Side-chain swaps in a minibinder against a Novosphingobium STAS domain-containing protein

The target is a STAS domain-containing protein from Novosphingobium.

Target sequence: MTDDAHIAAHLTTVADVLHELASEIEELGTTLCMDPAIIAHHVGTLQSIDLIAQKQRWLATLLKADCPLSAVNTIGVEALKARFASPNAH

Starting binder sequence: SIALKQKINQLLDKQMTLLDQIEERSKRMSPKTTKAIKEKVAKVKKKVNELAGLVDGLNDPEAKEVIAASELNVQVLEKIRNIFIDATN

Here is the predicted structure of the unmutated complex.
Amino acid sequence: MTDDAHIAAHLTTVADVLHELASEIEELGTTLCMDPAIIAHHVGTLQSIDLIAQKQRWLATLLKADCPLSAVNTIGVEALKARFASPNAH
Amino acid sequence: SIALKQKINQLLDKQMTLLDQIEERSKRMSPKTTKAIKEKVAKVKKKVNELAGLVDGLNDPEAKEVIAASELNVQVLEKIRNIFIDATN
């Protein structure tokens, strides 16, 4: 039981770091927008970067939902496993 | 598991390599852009190192989630690196 509370706090920290990392990577990509020629030539790639960053933020949110402190969420460890179709590999 | 944690560490190392390549390429751009990229790369590297410090505490479902997220980060950094290569050729 004590281990579960410790694991939940660790998972929340991991989720926050993943969220922040995705945001920092997106901001790195946004720095390229300082040059309009880069924007014009690479608009599709820049849009895909933004979409991937949104997926990353969503994954971080799912990680927090597996935390016992998120009792109202329908997404748990079981739902997370099903979403990734992850086998029982360890 | 050890295999999953090793995969995470491989993906984090890849991110560090891509960040180094991005920073190196940015030196061919304007001084203002070079400075901005250097500062942003440093912030991203700090977060990669923070995540690296958390890997040992992950169980397998969590590690699989981190792998999925890290693969997306690598994909984004590869796209950014390729734009820099194209823009500086």

All structures and binding outcomes described here are computed predictions, not measurements.

What does E62P+E65I do in the binder's third helix?

Result: Predicted binding is improved, and this mutant becomes the parent sequence. Pro62 rests on target Leu11, as the glutamate did, while Ile65 adds target Leu59 and Leu62 to an existing contact with Leu63. This leucine-rich surface probably prefers nonpolar partners to charged ones, though neither swap can be credited alone.

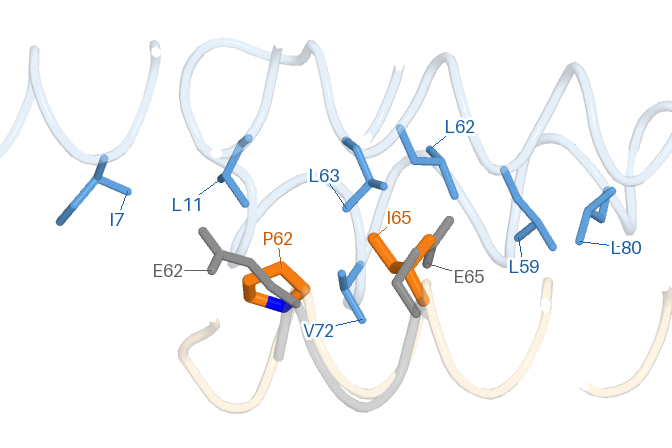
E62P+E65I near target Leu11, Leu59, Leu62 and Leu63, with old side chains gray, new ones orange and target residues blue. Only one of the repeated predictions is pictured each time, with dashes for its possible hydrogen bonds; the text counts only contacts that most of the models share.

How does N73G, farther along that helix, fare?

Result: Computed binding goes up, and the swap is kept. Binder Asn73 lay against target Ile25 and hydrogen-bonded to Gln56, whereas glycine only grazes them. The backbone of binder Ala69 now bonds to Gln56, suggesting that a smaller residue lets the helix settle against the target.

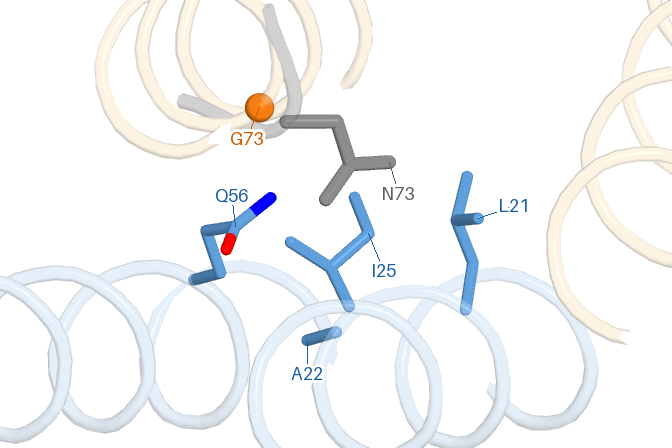
N73G with target Leu21, Ala22, Ile25 and Gln56.

What about T33M, in the binder's second helix?

Result: This swap is expected to help, and it joins the parent sequence. Threonine hardly reached target Met34, but methionine lies against both Leu32 and Met34. Binder Ile83 also picks up target Ile38. A long, flexible, nonpolar side chain seems well suited to reaching this hydrophobic patch.

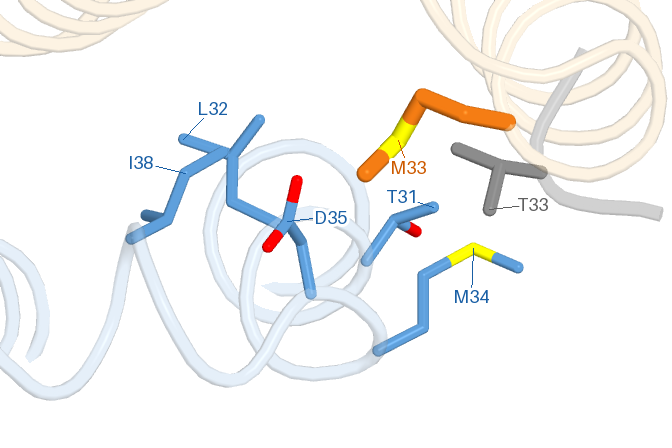
T33M with target Leu32, Met34 and Ile38.

What happens with M33V+P62F?

Result: Predicted binding is reduced, so the parent sequence stays. Val33 loses target Leu32, while Phe62 extends beyond target Leu11 to Leu63 and Leu69. Binder Leu58 also leaves target Val14, and binder Asp86 loses its hydrogen bond to target His42. Either the shorter valine or the bulkier ring could be responsible.

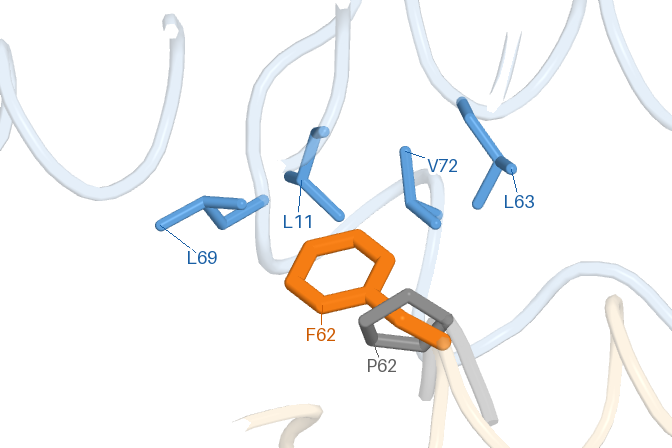
P62F with target Leu11, Leu63 and Leu69.

How does I37M+K47R, within the second helix, compare?

Result: Computed binding is about the same, and neither swap is kept. Met37 retains target Leu28 and Thr31 and adds Leu32, while Arg47 moves a salt bridge from target Glu20 to Glu24. Binder Lys40 and Val41 come away from target Leu28, so gains and losses may cancel.

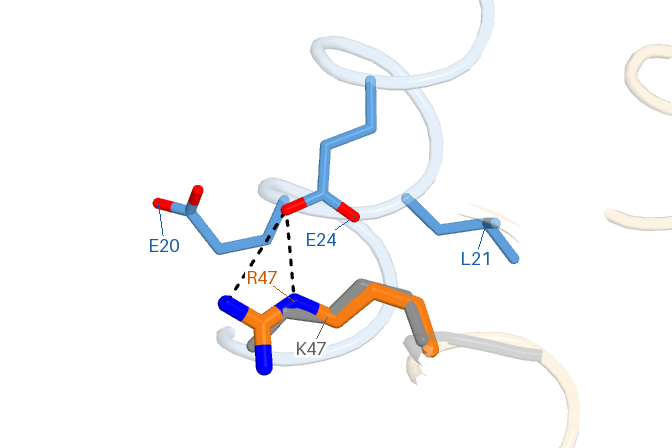
K47R with target Glu20, Leu21 and Glu24.

What is the effect of P62A?

Result: Predicted binding is essentially unchanged, and Pro62 stays. Alanine touches target Leu11 just as proline does. The proline ring therefore appears unnecessary here, since another small nonpolar residue serves about equally.

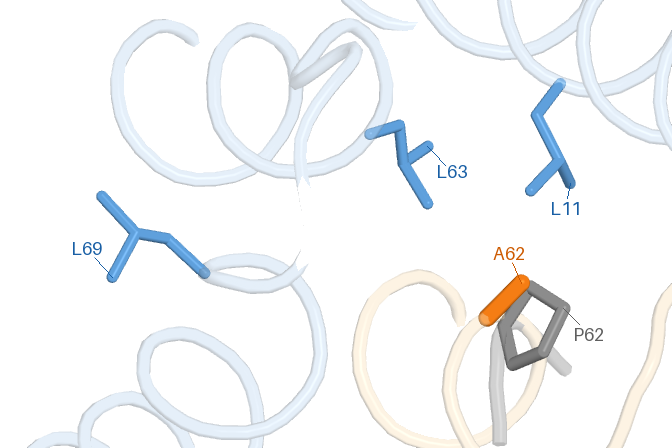
P62A with target Leu11, Leu63 and Leu69.

What if two binder isoleucines are shortened, in I37V+I83V?

Result: The pair is expected to make little difference and is not carried forward. Val83 keeps target Leu32, Ile38, His42 and Thr45. Val37 holds target Thr31 but gives up Leu28, which binder Ile22 now touches from the first helix, perhaps making up for the loss.

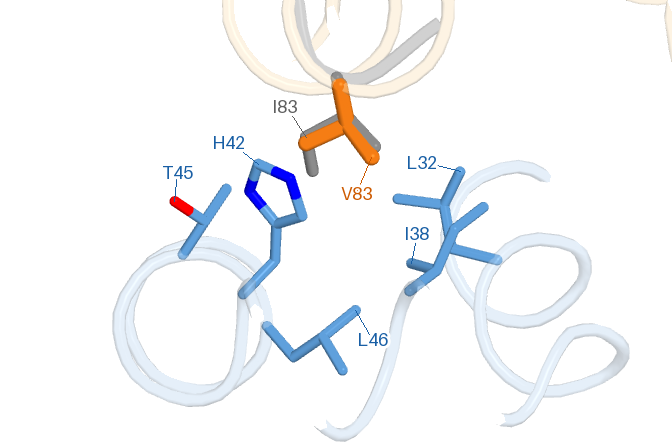
I83V with target Leu32, Ile38, His42 and Thr45.

What does the charge reversal K47D do?

Result: Computed binding holds roughly steady, and the parent sequence keeps lysine. The salt bridge to target Glu20 disappears, and Asp47 sits near the like charges of target Glu20 and Glu24 while still touching Leu21. Binder Glu50 is no longer close to Glu20, which may ease some repulsion. The bridge appears to contribute little, as is common for surface charge pairs competing with water.

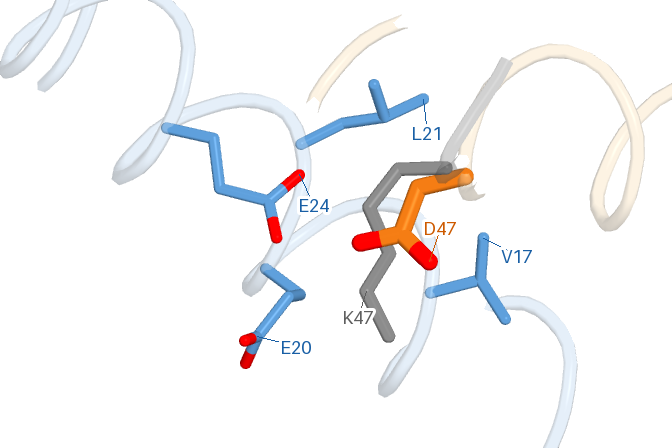
K47D with target Val17, Glu20, Leu21 and Glu24.

How does G73S+K79L fare in the third helix?

Result: Predicted binding is about unchanged, so both swaps are set aside. Ser73 hydrogen-bonds to target Gln56 and is still small, consistent with size mattering there. Leu79 touches only target Thr45, where the longer lysine also reached Ile49 and Ile52. Binder Gln75 takes up a contact with Ile52, possibly compensating.

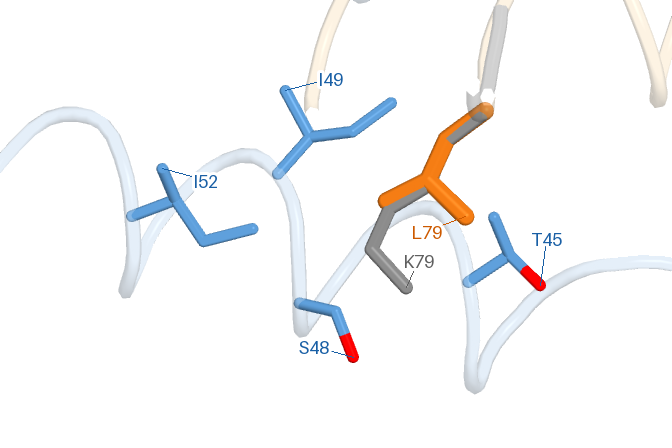
K79L with target Thr45, Ile49 and Ile52.

What comes of L72V in the same helix?

Result: The swap is expected to hurt, and Leu72 stays. Both side chains meet target Ile52, Lys55 and Gln56, and binder Ala68 even gains target Leu59, so the contacts do not explain the drop. Valine may fill the space less fully, and its branching next to the backbone is generally less favorable in a helix.

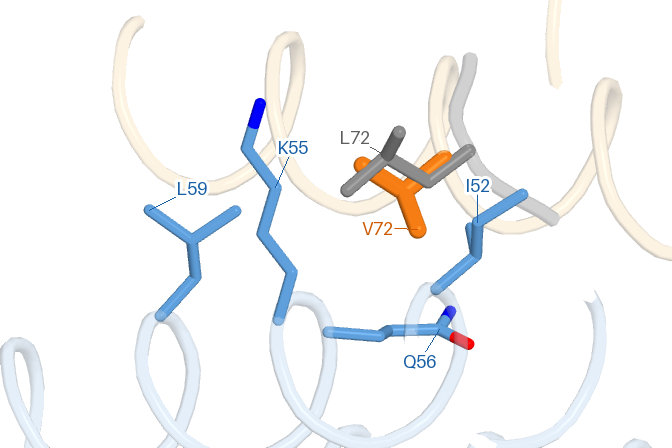
L72V with target Ile52, Lys55, Gln56 and Leu59.

What does K47R do by itself?

Result: Computed binding hardly moves, and Lys47 is retained. Arginine again trades the salt bridge with target Glu20 for one with Glu24, and binder Lys43 pairs with target Glu27. With lysine, arginine and aspartate all faring alike, this position seems indifferent to charge.

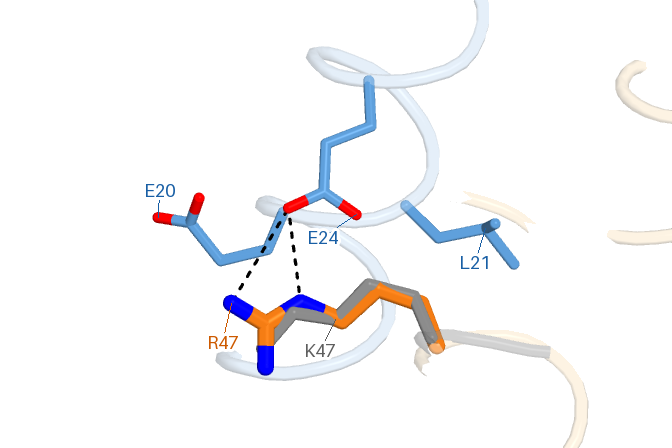
K47R beside target Glu20, Leu21 and Glu24.

And M33V by itself?

Result: Computed binding goes down, so methionine remains. Valine loses target Leu32 and only brushes Met34, much like the starting threonine. Both short, branched residues apparently lack the reach this patch calls for. This swap could account for the drop with M33V+P62F, leaving the effect of Phe62 unsettled.

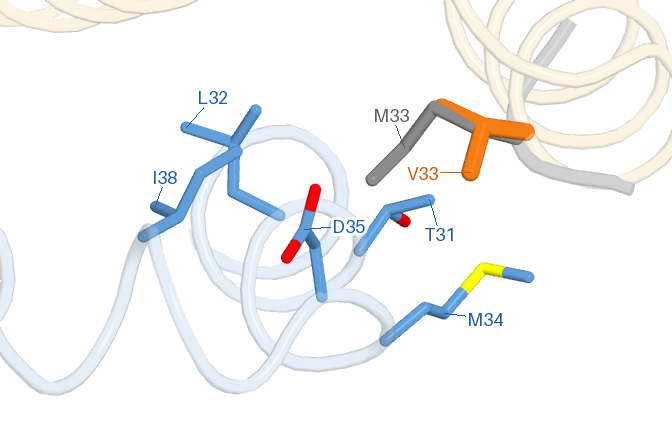
M33V with target Thr31, Leu32 and Met34.

What follows from I22F+A36Y, in the first and second helices?

Result: Predicted binding is reduced, and the mutant is dropped. The original residues only skimmed the target, whereas Phe22 lies on target Leu28 and Tyr36 on target Thr31 and Met34. However, binder Met33, Ile80 and Ile83 lose target Leu32, Leu28 and Ile38, respectively. One or both rings may crowd out the existing packing.

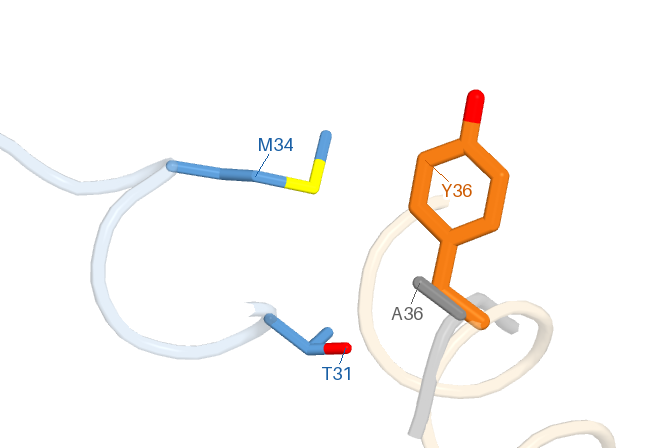
A36Y with target Thr31 and Met34.

How does L51V, in the second helix, compare?

Result: It is expected neither to help nor to hurt appreciably, and Leu51 stays. Leucine makes only glancing contact with target Val14, Val17, Leu18 and Leu21, while valine settles against Leu18. With such a loose fit in the parent sequence, there may be little to lose by shortening it.

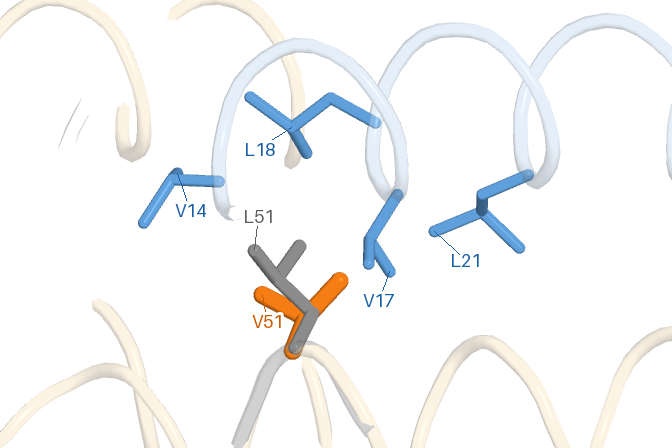
L51V with target Val14, Val17, Leu18 and Leu21.

What happens with I37W+L54S?

Result: Computed binding falls, and the parent sequence stands. Ser54 keeps a backbone hydrogen bond to target His10 but loses leucine's packing against His10, Thr13, Val14 and Val17. Trp37 adds target Leu32, while binder Met33 loses that residue and binder Lys40 and Val41 lose target Leu28. Lost nonpolar contact, crowding by tryptophan, or both could be the cause.

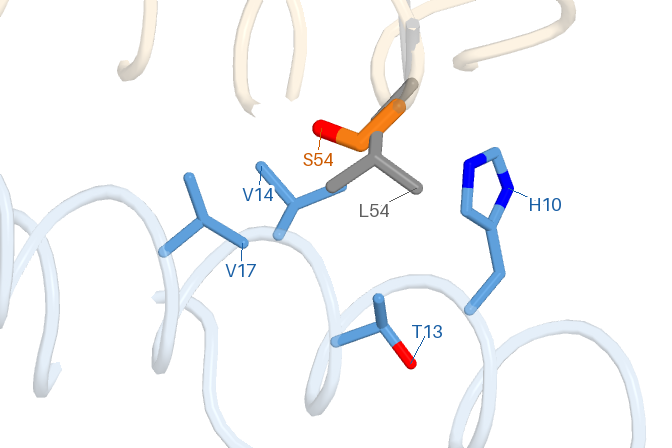
L54S with target His10, Thr13, Val14 and Val17.

What is the effect of K43R+I65L?

Result: Predicted binding is much the same, and neither swap is adopted. Arg43 adds a salt bridge to target Glu24, which lysine already touched. Leu65 keeps target Leu63 and exchanges Leu59 for Leu62 and Val77, suggesting that either nonpolar side chain can find a seat on this surface.

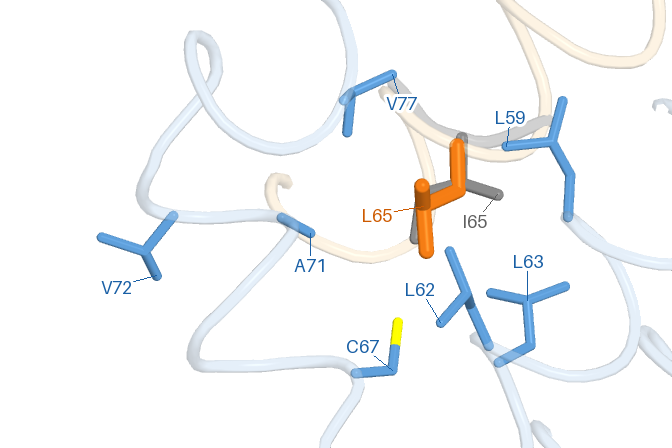
I65L with target Leu59, Leu62, Leu63 and Val77.

The best design overall carries T33M+E62P+E65I+N73G. Its predicted binding is greatly improved over the starting sequence, and its interface is modelled with confidence.

Final binder sequence: SIALKQKINQLLDKQMTLLDQIEERSKRMSPKMTKAIKEKVAKVKKKVNELAGLVDGLNDPPAKIVIAASELGVQVLEKIRNIFIDATN

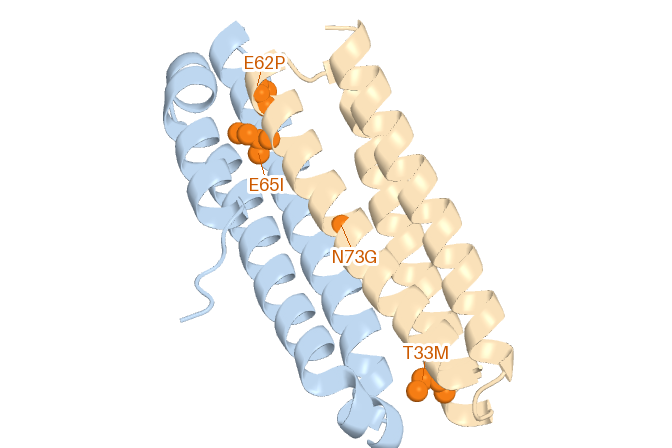
The whole final complex, with the target pale blue, the binder pale orange and side chains that differ from the start as orange spheres.

What does this target want from a binder?

The predictions favor a largely nonpolar face, formed by the binder's second and third helices, laid against the target's helices. Single swaps give the clearest preferences. Binder position 33 favors methionine, long enough to reach target Leu32 and Met34. Position 72 favors leucine against target Ile52, Lys55 and Gln56. Position 73 favors a very small residue near target Ile25 and Gln56, with glycine preferred to asparagine and serine tolerated in a paired swap.

Paired swaps suggest, less firmly, a small nonpolar residue at binder position 62 beside target Leu11, isoleucine or leucine at 65 near target Leu63, and leucine at 54 against target Val14 and Val17. Binder Val44, Val76, Leu77, Ile80 and Phe84 also cover the modelled strip along target Ile25, Leu28 and Leu32, although no swap tests them.

The predictions disfavor threonine or valine at binder position 33 and valine at 72. They also disfavor aromatic rings at 22 and 36 together, tryptophan at 37 combined with serine at 54, and the glutamate pair at 62 and 65. Modest nonpolar changes at 37, 51 and 83 are tolerated, and rearranging salt bridges with target Glu20 and Glu24 does little for predicted binding.